Student: We have an antibody Fv against a PKD domain-containing protein from Cellulomonas.

Target: MPDVDGLCDDGTPLVYASTCEGWEPPWWRTVLEPGAAAWSPWERLDLGSCPADRLPAMTAEDFRRLALPAPVLRTQPAGDWVLVNIETVVMTDATPVVLTTDLLGVPVEVEARPTLFTYDFGDGSEPLVTRDAGRPWPDVTTYHVYERPGTAAITLTTTWSGRYRAIGASEWSDVAGTATTTTTGAPFRVEERTSRLVSGLCTDRPAPPDC

Starting design: VH: EVKLEESGGGLVQPGGSMKLSCAASGFTFKEHAMDWVRQSPEKGLEWVAEILEPTNPLAIHYAESVKGRFTVSRDDSKSSVYLQMNSLRAEDTGIYYCSGYDFDYWGQGTLVTVSA VL: QVVLTQSPGIMSASPGEKVTITCSASSSVSSMYWFQQKPGTSPKLWIYSTSWLASGVPARFRGSGSGTSYSLTISRMEAEDAATYYCQQYRSNSVTFGGGTKLEIK

Computed backbone of the complex, before any changes:
């Protein structure tokens, strides 16, 4: 058996190609059979291992159990009503987050990033599915136009992908599946204003303060 | 291990048609956007198409240069994405990659040559 | 729609030099992705969400920027960093790439 400092039988250092940070060298064995004149040749019992080889795989269900912080839903206008046939802007935050958790007794660091945003506008329209986190007025990219008066609420579903590593390791492993979070906005009225005087429309440039 | 493998490329005459396939494994395919990206010496990397939500085909977007001529589709039961290319032009020549998992993974590419 | 202009188009650096590659957008974008590509291989995601390093990317790489101006920085050039780097953005359901920056080792 090589000693713990990794020397060969001749006292030279054992050299292992292609090691990772935190690599553990292989175990070795030699035996002396009853009646034998010499110990058997050293037998390598494994190939060594990197921290990632020793870490249990994080399943999609493990990832979904994390308390991922649902990204905020922002709208313009931000108040409790919007106008029929005028753009209602939607926006969120696409910043990745880092969490810690325990994976079968191993403390791990998990990095999760938002990859897809699904907006249900609460009016029976098809959802908006996009990678775009949105931009506020005046440089708007993601929005919805309500066509009928009534009451609506917007639901944002965020899809997350992730990677994980043991605390202190340098190498990441990918989570095979995804997780989702849901942010539900407060209900608001959708109103028709054909002869109403207002300070301005929320689509005006610049937007009025009551947006 | 995530793997993406494109197939279906080859030589085609201008005005012709070709269908590319991309088979995926190692991730939950049905919940990820898939993209086609092509590369040529003249234009470098050029995005072609994306297909975002598998349950809503309206979540499909195309580059202006291919709109009306190319159609992307996916079959989640086979973990595959497809690119139907019609009315091919010389400028469509290039290596076509599929990409997934928010551009983390790319296939090796399949060469499409549009030449008389 | 959004045009990404990378600068420089080609550059050389000696080992240990600081390298900065820029990407300018014709309109504001929320974030920037960067890809590394070596000859005969597929592009590899290198930096995502402006400043987050993809798996396996050395810590000497850094991404930064906002609005219309983004950069990729290598604190100390290594020979293995010679490659072509592309920036990429997503806005209004349209993906565009920069024209690339070929980084060579001196």
């Amino acid at each position: 058996m090589p000693d713990v400092d990794g020397l060969c039988d001749d006292g030279t250092p054992l050299v292992y190609a292609s090691t990772c940070e935190g690599w553990e060298p292989p175990w070795w064995r030699t035996v002396l059979e009853p009646g034998a004149a010499a110990w058997s040749p050293w037998e390598r019992l494994d190939l060594g291992s990197c921290p990632a080889d020793r870490l249990p795989a994080m399943t999609a269900e493990d990832f979904r159990r994390l308390a991922l912080p649902a990204p905020v839903l922002r709208t313009q206008p931000a108040g409790d009503w919007v106008l029929v046939n005028i753009e209602t802007v939607v926006m969120t935050d696409a910043t990745p987050v880092v969490l810690t958790t325990d994976l079968l007794g191993v403390p791990v660091e998990v990095e999760a990033r938002p990859t897809l945003f699904t907006y249900d506008f609460g009016d029976g329209s098809e959802p908006l599915v996009t990678r775009d986190a949105g931009r506020p007025w005046p440089d708007v990219t993601t929005y919805h136009v309500y066509e009928r008066p009534g009451t609506a609420a917007i639901t944002l579903t965020t899809t997350w992908s992730g990677r994980y590593r043991a605390i202190g390791a340098s190498e990441w492993s990918d989570v095979a599946g995804t997780a989702t979070t849901t942010t539900t906005g407060a209900p608001f009225r959708v109103e028709e204003r054909t002869s109403r005087l207002v300070s301005g429309l929320c689509t005006d440039r610049p937007a009025p303060p009551d947006c | 291990e995530v793997k993406l493998e494109e197939s279906g490329g080859g030589l085609v005459q201008p005005g012709g048609s070709m269908k590319l396939s991309c088979a995926a494994s190692g991730f939950t395919f049905k919940e990820h956007a898939m993209d086609w990206v092509r590369q040529s010496p003249e234009k470098g990397l050029e995005w072609v198409a994306e297909i975002l939500e598998p349950t809503n085909p309206l979540a499909i977007h195309y580059a202006e240069s291919v709109k009306g001529r190319f159609t992307v589709s996916r079959d989640d039961s086979k973990s595959s994405v497809y690119l139907q290319m019609n009315s091919l032009r010389a400028e469509d020549t290039g290596i076509y990659y599929c990409s997934g998992y928010d551009f983390d993974y790319w296939g090796q590419g399949t060469l499409v040559t549009v030449s008389a | 729609q959004v045009v990404l202009t990378q600068s420089p188009g080609i550059m050389s650096a000696s080992p240990g030099e600081k390298v900065t590659i820029t990407c300018s957008a014709s309109s504001s974008v929320s974030s920037m992705y960067w890809f590394q590509q070596k000859p005969g291989t597929s592009p590899k995601l290198w930096i995502y969400s402006t400043s987050w390093l993809a798996s396996g990317v050395p810590a000497r790489f850094r991404g930064s920027g906002s609005g219309t101006s983004y950069s990729l920085t290598i604190s100390r050039m290594e020979a293995e960093d010679a490659a072509t780097y592309y920036c990429q953005q997503y806005r209004s359901n349209s993906v565009t790439f920069g024209g690339g920056t070929k980084l060579e080792i001196k």

How does it sit?

Tutor: All structures and binding outcomes here come from computational prediction, not measurement. Numbering runs sequentially along each chain; H: and L: mark the antibody's heavy and light chains, and unprefixed residues are the target's.

The Fv covers several strands and their neighboring loops. H:Asp35 and H:Glu50 form salt bridges with Arg131, while H:Asp102 and H:Asp104 pair with Arg113. CDR-H1 reaches Ala176 and Thr178, CDR-L2 lies over Pro96, and CDR-L3 meets Asp132 and Thr141.

Student: H:Asn56 in CDR-H2 only grazes Pro127. How would binding shift with H:Asn56Arg?

Tutor: It is predicted to weaken greatly, and no reliable pose emerges. A long, positive side chain may fit poorly here, though the contacts cannot establish why.

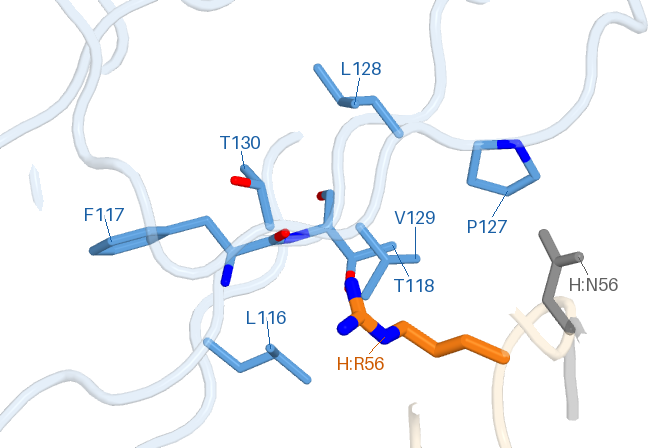
H:Asn56Arg overlaid on the parent's pose near Pro127 and Val129, with the old side chain gray, the new one orange and target residues blue. Here and below, any dashes link polar atoms that lie close in one sampled model; the text goes by what most predictions agree on, which may be fewer bonds.

Student: Framework residue L:Tyr48 hydrogen-bonds to Glu111 and rests on Arg113, while L:Tyr90 lies against Arg131 and Asp132. True or false: with L:Tyr48Phe + L:Tyr90Gly, the Fv binds less well than the parent.

Tutor: True, far less well in the prediction. The phenylalanine touches Pro96 instead, the glycine makes no lasting contact, and the pose moves, breaking the H:Asp35 bridge to Arg131. The missing hydroxyl, the missing ring or both could be responsible.

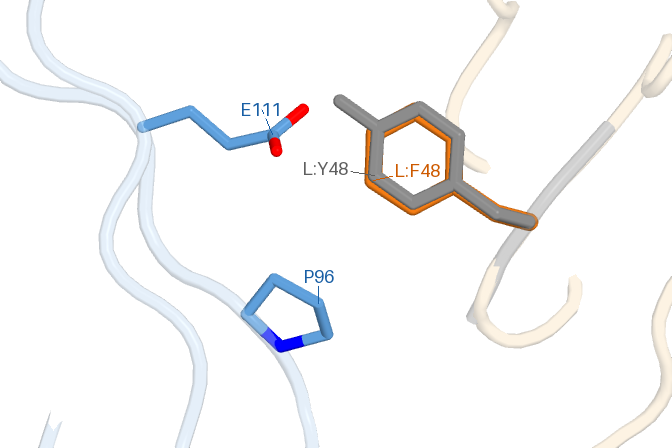
L:Tyr48Phe near Pro96 and Glu111, with the parent overlaid on the new pose.

Student: H:Thr28 makes a backbone hydrogen bond with Ala176, and L:Ser55 hydrogen-bonds to Arg163. After H:Thr28Tyr + L:Ser55Val, how well does it bind?

Tutor: Probably about as well as before. The tyrosine settles on Ala176 and Gly177, the valine on Arg163 and Trp172. New packing may offset the lost hydrogen bonds. The starting design remains the parent.

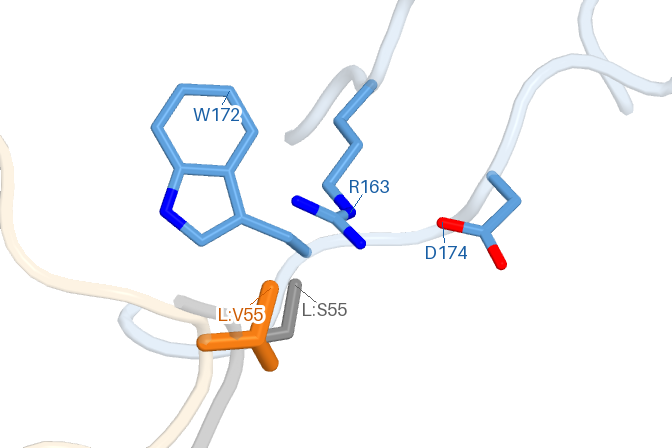
L:Ser55Val beside Arg163, Trp172 and Asp174.

Student: H:Asp104 in CDR-H3 pairs with Arg113 but also sits near the like-charged Asp174. Explain what H:Asp104Tyr does to binding.

Tutor: It is predicted to impair binding severely. The salt bridge is no longer possible, but without a dependable pose we cannot tell whether that or the ring's fit is the problem.

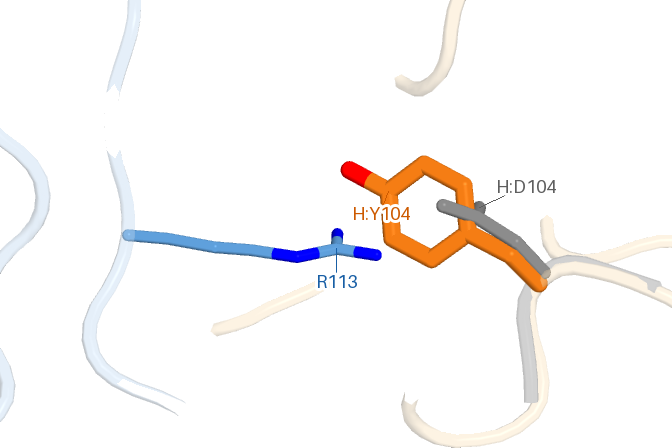
H:Asp104Tyr near Arg113, overlaid on the parent's pose.

Student: L:Trp52 in CDR-L2 covers Pro96, Val98 and Glu111. Would L:Trp52Leu be a step backward?

Tutor: Yes, predicted binding worsens. Leucine reaches only Pro96. It is hydrophobic too, but apparently too small to span the patch that the indole covers.

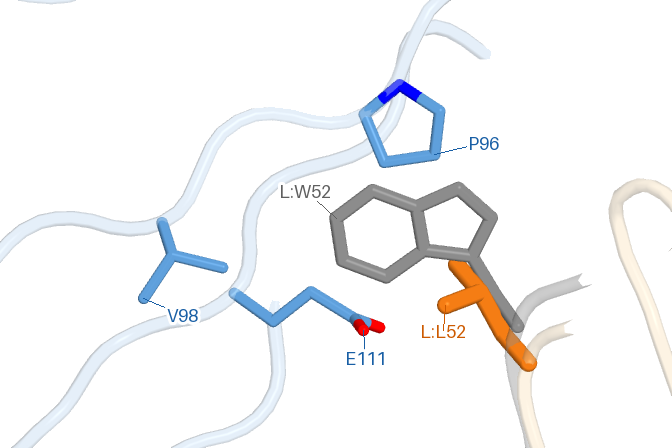
L:Trp52Leu beside Pro96, Val98 and Glu111.

Student: H:Glu53 in CDR-H2 has no consistent target contact. Does H:Glu53Val raise, lower or preserve binding?

Tutor: It raises predicted binding, and this variant becomes the parent. Valine just brushes Leu116; elsewhere, H:Tyr101 gains packing on Asp174 and H:Asp102 a salt bridge with Arg131. Removing an unpaired charge beside a hydrophobic patch may help, since the direct contact alone explains little.

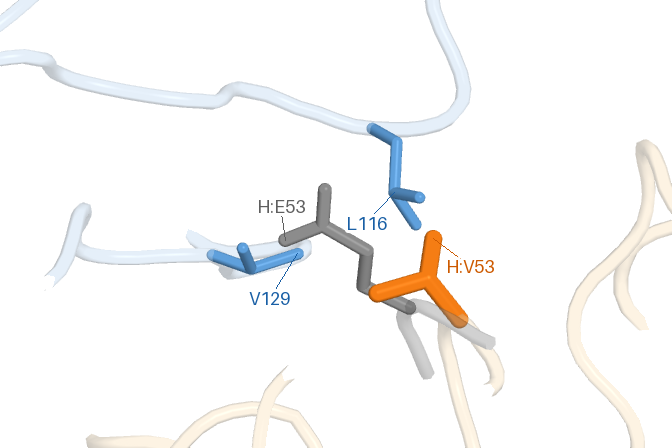
H:Glu53Val near Leu116 and Val129.

Student: In this parent, H:Glu31 in CDR-H1 forms a salt bridge with Arg64 and hydrogen-bonds to Thr178. How would binding shift with H:Glu31Gln?

Tutor: It would likely weaken sharply. Glutamine keeps the Thr178 hydrogen bonds, but the Arg64 bridge goes, as does the one between H:Asp102 and Arg131. With the shape nearly unchanged, the negative charge seems to be what matters.

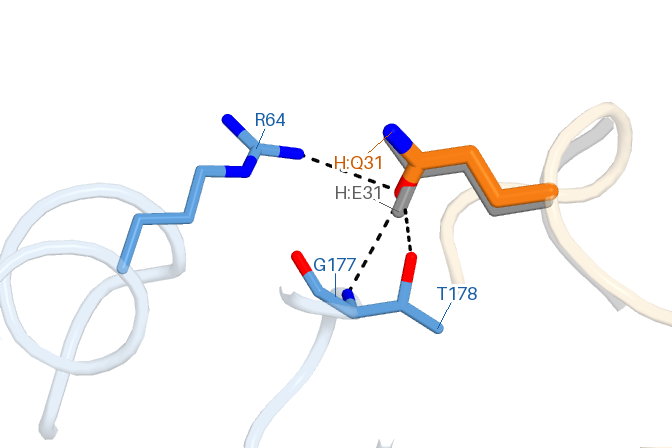
H:Glu31Gln beside Arg64, Gly177 and Thr178.

Student: H:Ala33 lightly touches Arg131, and L:Ser31 in CDR-L1 holds no regular contact. True or false: H:Ala33Gly + L:Ser31Tyr binds less well than the parent.

Tutor: False; it is predicted to bind better, and both mutations carry forward. Glycine makes no stable contact, while tyrosine lies on Ala94 and hydrogen-bonds to Asp93, Thr95 and the loop's backbone. Reaching that loop is a plausible gain, though the two mutations cannot be credited separately.

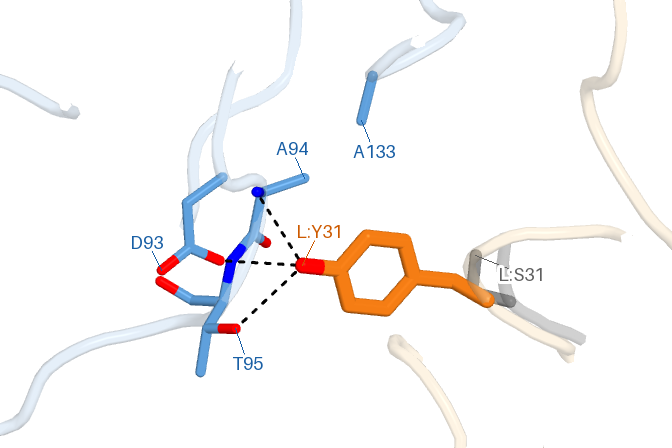
L:Ser31Tyr beside Asp93, Ala94, Thr95 and Ala133.

Student: H:Glu31 still engages Arg64 and Thr178, and also rests on Gly177. After H:Glu31Asp, how well does the Fv bind?

Tutor: Probably about as well, so the parent keeps glutamate. Aspartate retains the Arg64 salt bridge and the hydrogen bond to Thr178's backbone. Together with the glutamine result, this suggests that charge matters more than length.

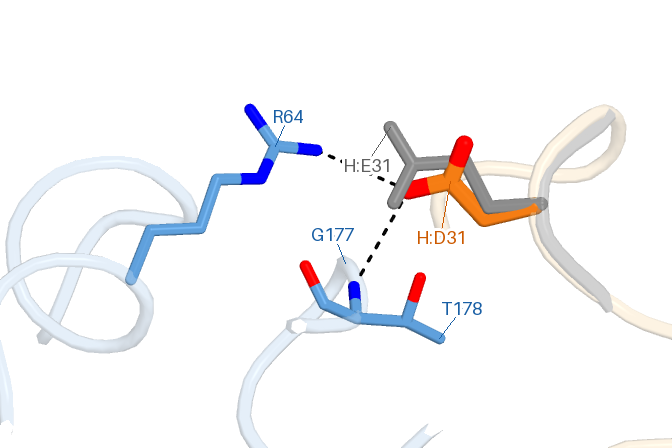
H:Glu31Asp beside Arg64, Gly177 and Thr178.

Student: L:Trp52 still spans Pro96, Val98 and Glu111. Explain what L:Trp52Leu does in the current parent.

Tutor: It again impairs predicted binding. Leucine keeps only Pro96, and L:Tyr48 loses its own contact with that proline. The gains elsewhere apparently cannot replace the broad ring.

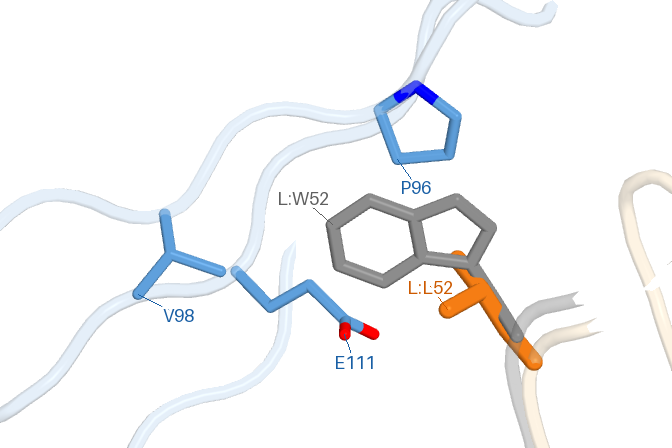
L:Trp52Leu in the current parent, near Pro96, Val98 and Glu111.

Student: H:Ala59 sits against Val129, and L:Tyr31 hydrogen-bonds to the loop from Asp93 to Thr95. Would H:Ala59Asp + L:Tyr31Phe be a step backward?

Tutor: Yes, modelled binding worsens. Phenylalanine stays on Ala94 but loses the hydrogen bonds, while aspartate puts a charge against hydrophobic Val129. Either change could account for the decline.

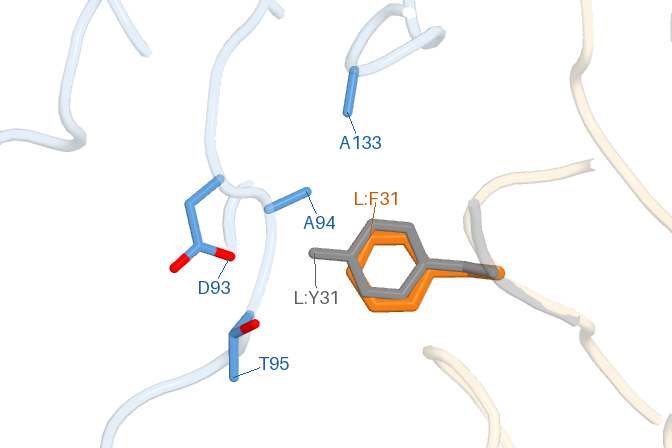
L:Tyr31Phe beside Asp93, Ala94, Thr95 and Ala133.

Student: H:Tyr105 hydrogen-bonds to Asp174, and L:Trp52 has the same partners as before. Does H:Tyr105Leu + L:Trp52Phe raise, lower or preserve binding?

Tutor: It is expected to lower it. Leucine loses touch with the target, and phenylalanine meets Thr95 and Pro96 but misses Val98 and Glu111. That fits a need for tryptophan's reach, although the lost Asp174 bond may contribute too.

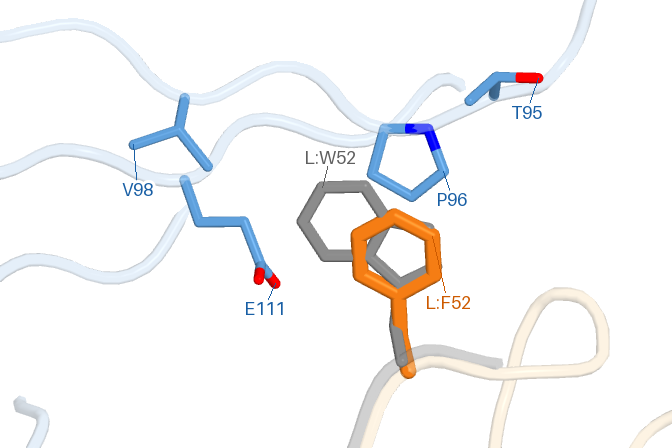
L:Trp52Phe near Thr95, Pro96, Val98 and Glu111.

Student: H:Asn56 now has no persistent contact, while L:Ser55 hydrogen-bonds to Arg163 and touches Trp172. How would binding shift with H:Asn56Arg + L:Ser55Asp?

Tutor: It would likely weaken greatly, and the prediction finds no trustworthy pose. The arginine alone did the same earlier, so this says little about the aspartate.

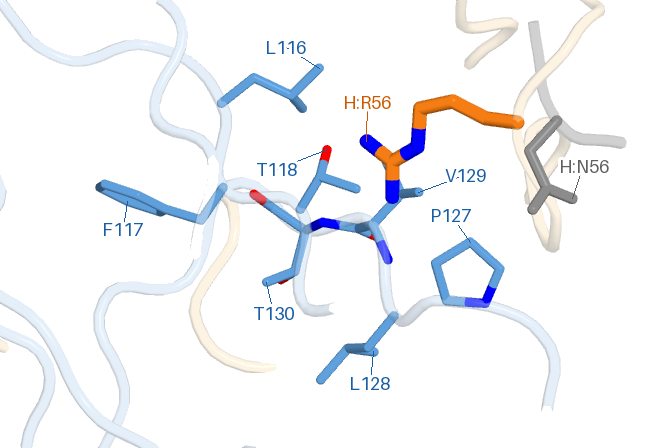
H:Asn56Arg near Pro127 and Val129, overlaid on the current parent's pose.

Student: H:Tyr101 lies on Ser161 and Asp174, and hydrogen-bonds to Arg113 and the backbones of Gly162 and Val175. L:Ser55 still meets Arg163 and Trp172. True or false: H:Tyr101Ser + L:Ser55Trp binds less well than the parent.

Tutor: True, according to the prediction. The new serine contacts Arg131 instead of the tyrosine's partners. Tryptophan packs against Arg163, Glu171 and Trp172 but lacks the hydrogen bond. Losing the well-connected tyrosine is a likely cost, though this pair doesn't isolate it.

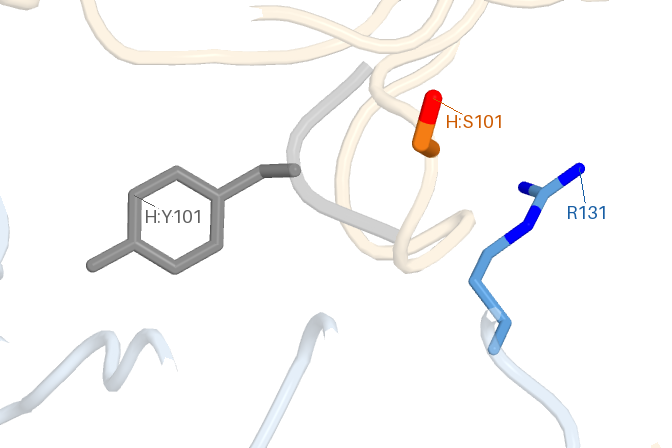
H:Tyr101Ser near Arg131, with the parent overlaid on the new pose.

Student: L:Arg91 in CDR-L3 forms a salt bridge with Asp139, rests on Thr141 and lies close to Arg135. After L:Arg91Tyr, how well does it bind?

Tutor: Probably better than before, and this becomes the parent. Tyrosine keeps the Thr141 contact, and the backbone of L:Ser28 gains hydrogen bonds to Arg135 and Asp139. Relieving repulsion from Arg135 may let CDR-L1 settle closer, outweighing the lost salt bridge and a few lost hydrogen bonds.

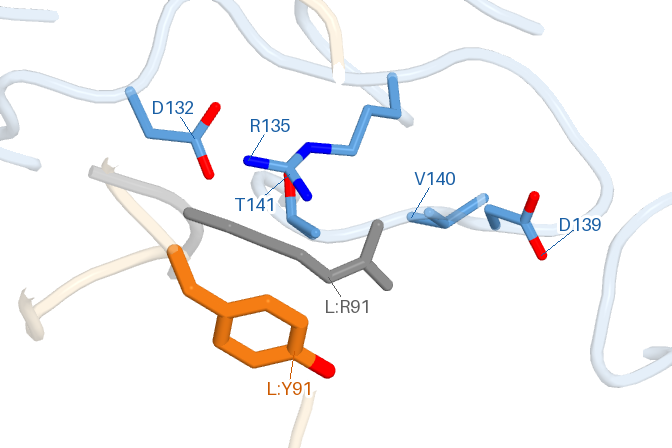
L:Arg91Tyr among Arg135, Asp139 and Thr141.

Student: Next door, L:Tyr90 lies against Arg131 and Asp132, and its backbone hydrogen-bonds to Arg135. Explain what L:Tyr90Lys does to binding.

Tutor: It impairs predicted binding heavily. Lysine only skims Arg131 and Asp132, and CDR-L1 loses contacts with Asp139. The ring probably provides packing that neither lysine nor the earlier glycine can, and a positive charge near these arginines may add to the cost.

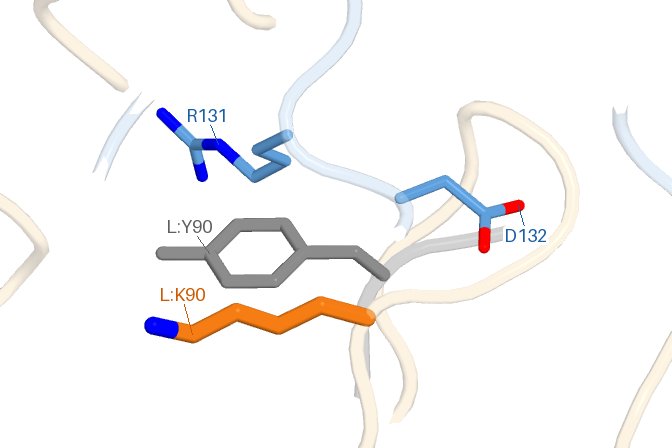
L:Tyr90Lys beside Arg131 and Asp132.

Student: H:Asp104 still pairs with Arg113. Would H:Asp104Trp be a step backward?

Tutor: No, the prediction is more like standing still, so aspartate stays. Tryptophan lies against Arg113 and Arg163, and an indole's affinity for arginine side chains may make up for the salt bridge. The contacts don't explain why tyrosine fared so differently, though it was placed in an earlier parent.

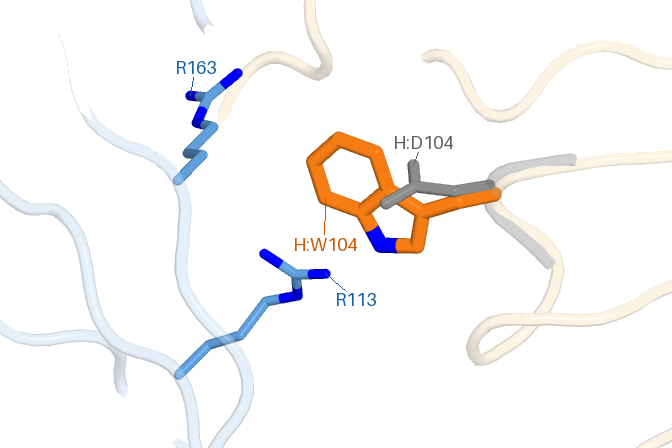
H:Asp104Trp beside Arg113 and Arg163.

Student: Which design comes out best overall?

Tutor: The one carrying H:Ala33Gly + H:Glu53Val + L:Ser31Tyr + L:Arg91Tyr. It is predicted to bind far better than the starting design, with a confidently modelled interface.

Final design: VH: EVKLEESGGGLVQPGGSMKLSCAASGFTFKEHGMDWVRQSPEKGLEWVAEILVPTNPLAIHYAESVKGRFTVSRDDSKSSVYLQMNSLRAEDTGIYYCSGYDFDYWGQGTLVTVSA VL: QVVLTQSPGIMSASPGEKVTITCSASSSVSYMYWFQQKPGTSPKLWIYSTSWLASGVPARFRGSGSGTSYSLTISRMEAEDAATYYCQQYYSNSVTFGGGTKLEIK

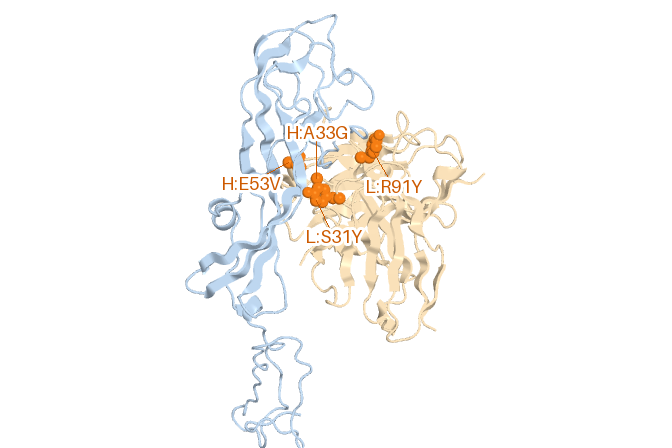
The whole final complex, with the target pale blue, the binder pale orange and side chains that differ from the start as orange spheres.

Student: So what does this target want from a binder?

Tutor: The predictions favor acids facing its arginines: glutamate or aspartate at H:31 for Arg64, with H:Asp35 and H:Glu50, never varied, pairing with Arg131. Against Arg113, H:104 accepts aspartate or tryptophan.

They also favor broad aromatics: L:Trp52 across Pro96, Val98 and Glu111, L:Tyr90 on Arg131 and Asp132, and L:Tyr91 on Thr141. Tyrosines at L:31, L:48, H:101 and H:105 supply hydrogen bonds and look worth keeping, although that evidence comes from paired mutations. Near Leu116, H:53 does better with valine than glutamate.

They disfavor neutralizing H:31, shrinking L:52, tyrosine at H:104, arginine at H:56, and positive charges at L:90 or L:91, near Arg131 and Arg135.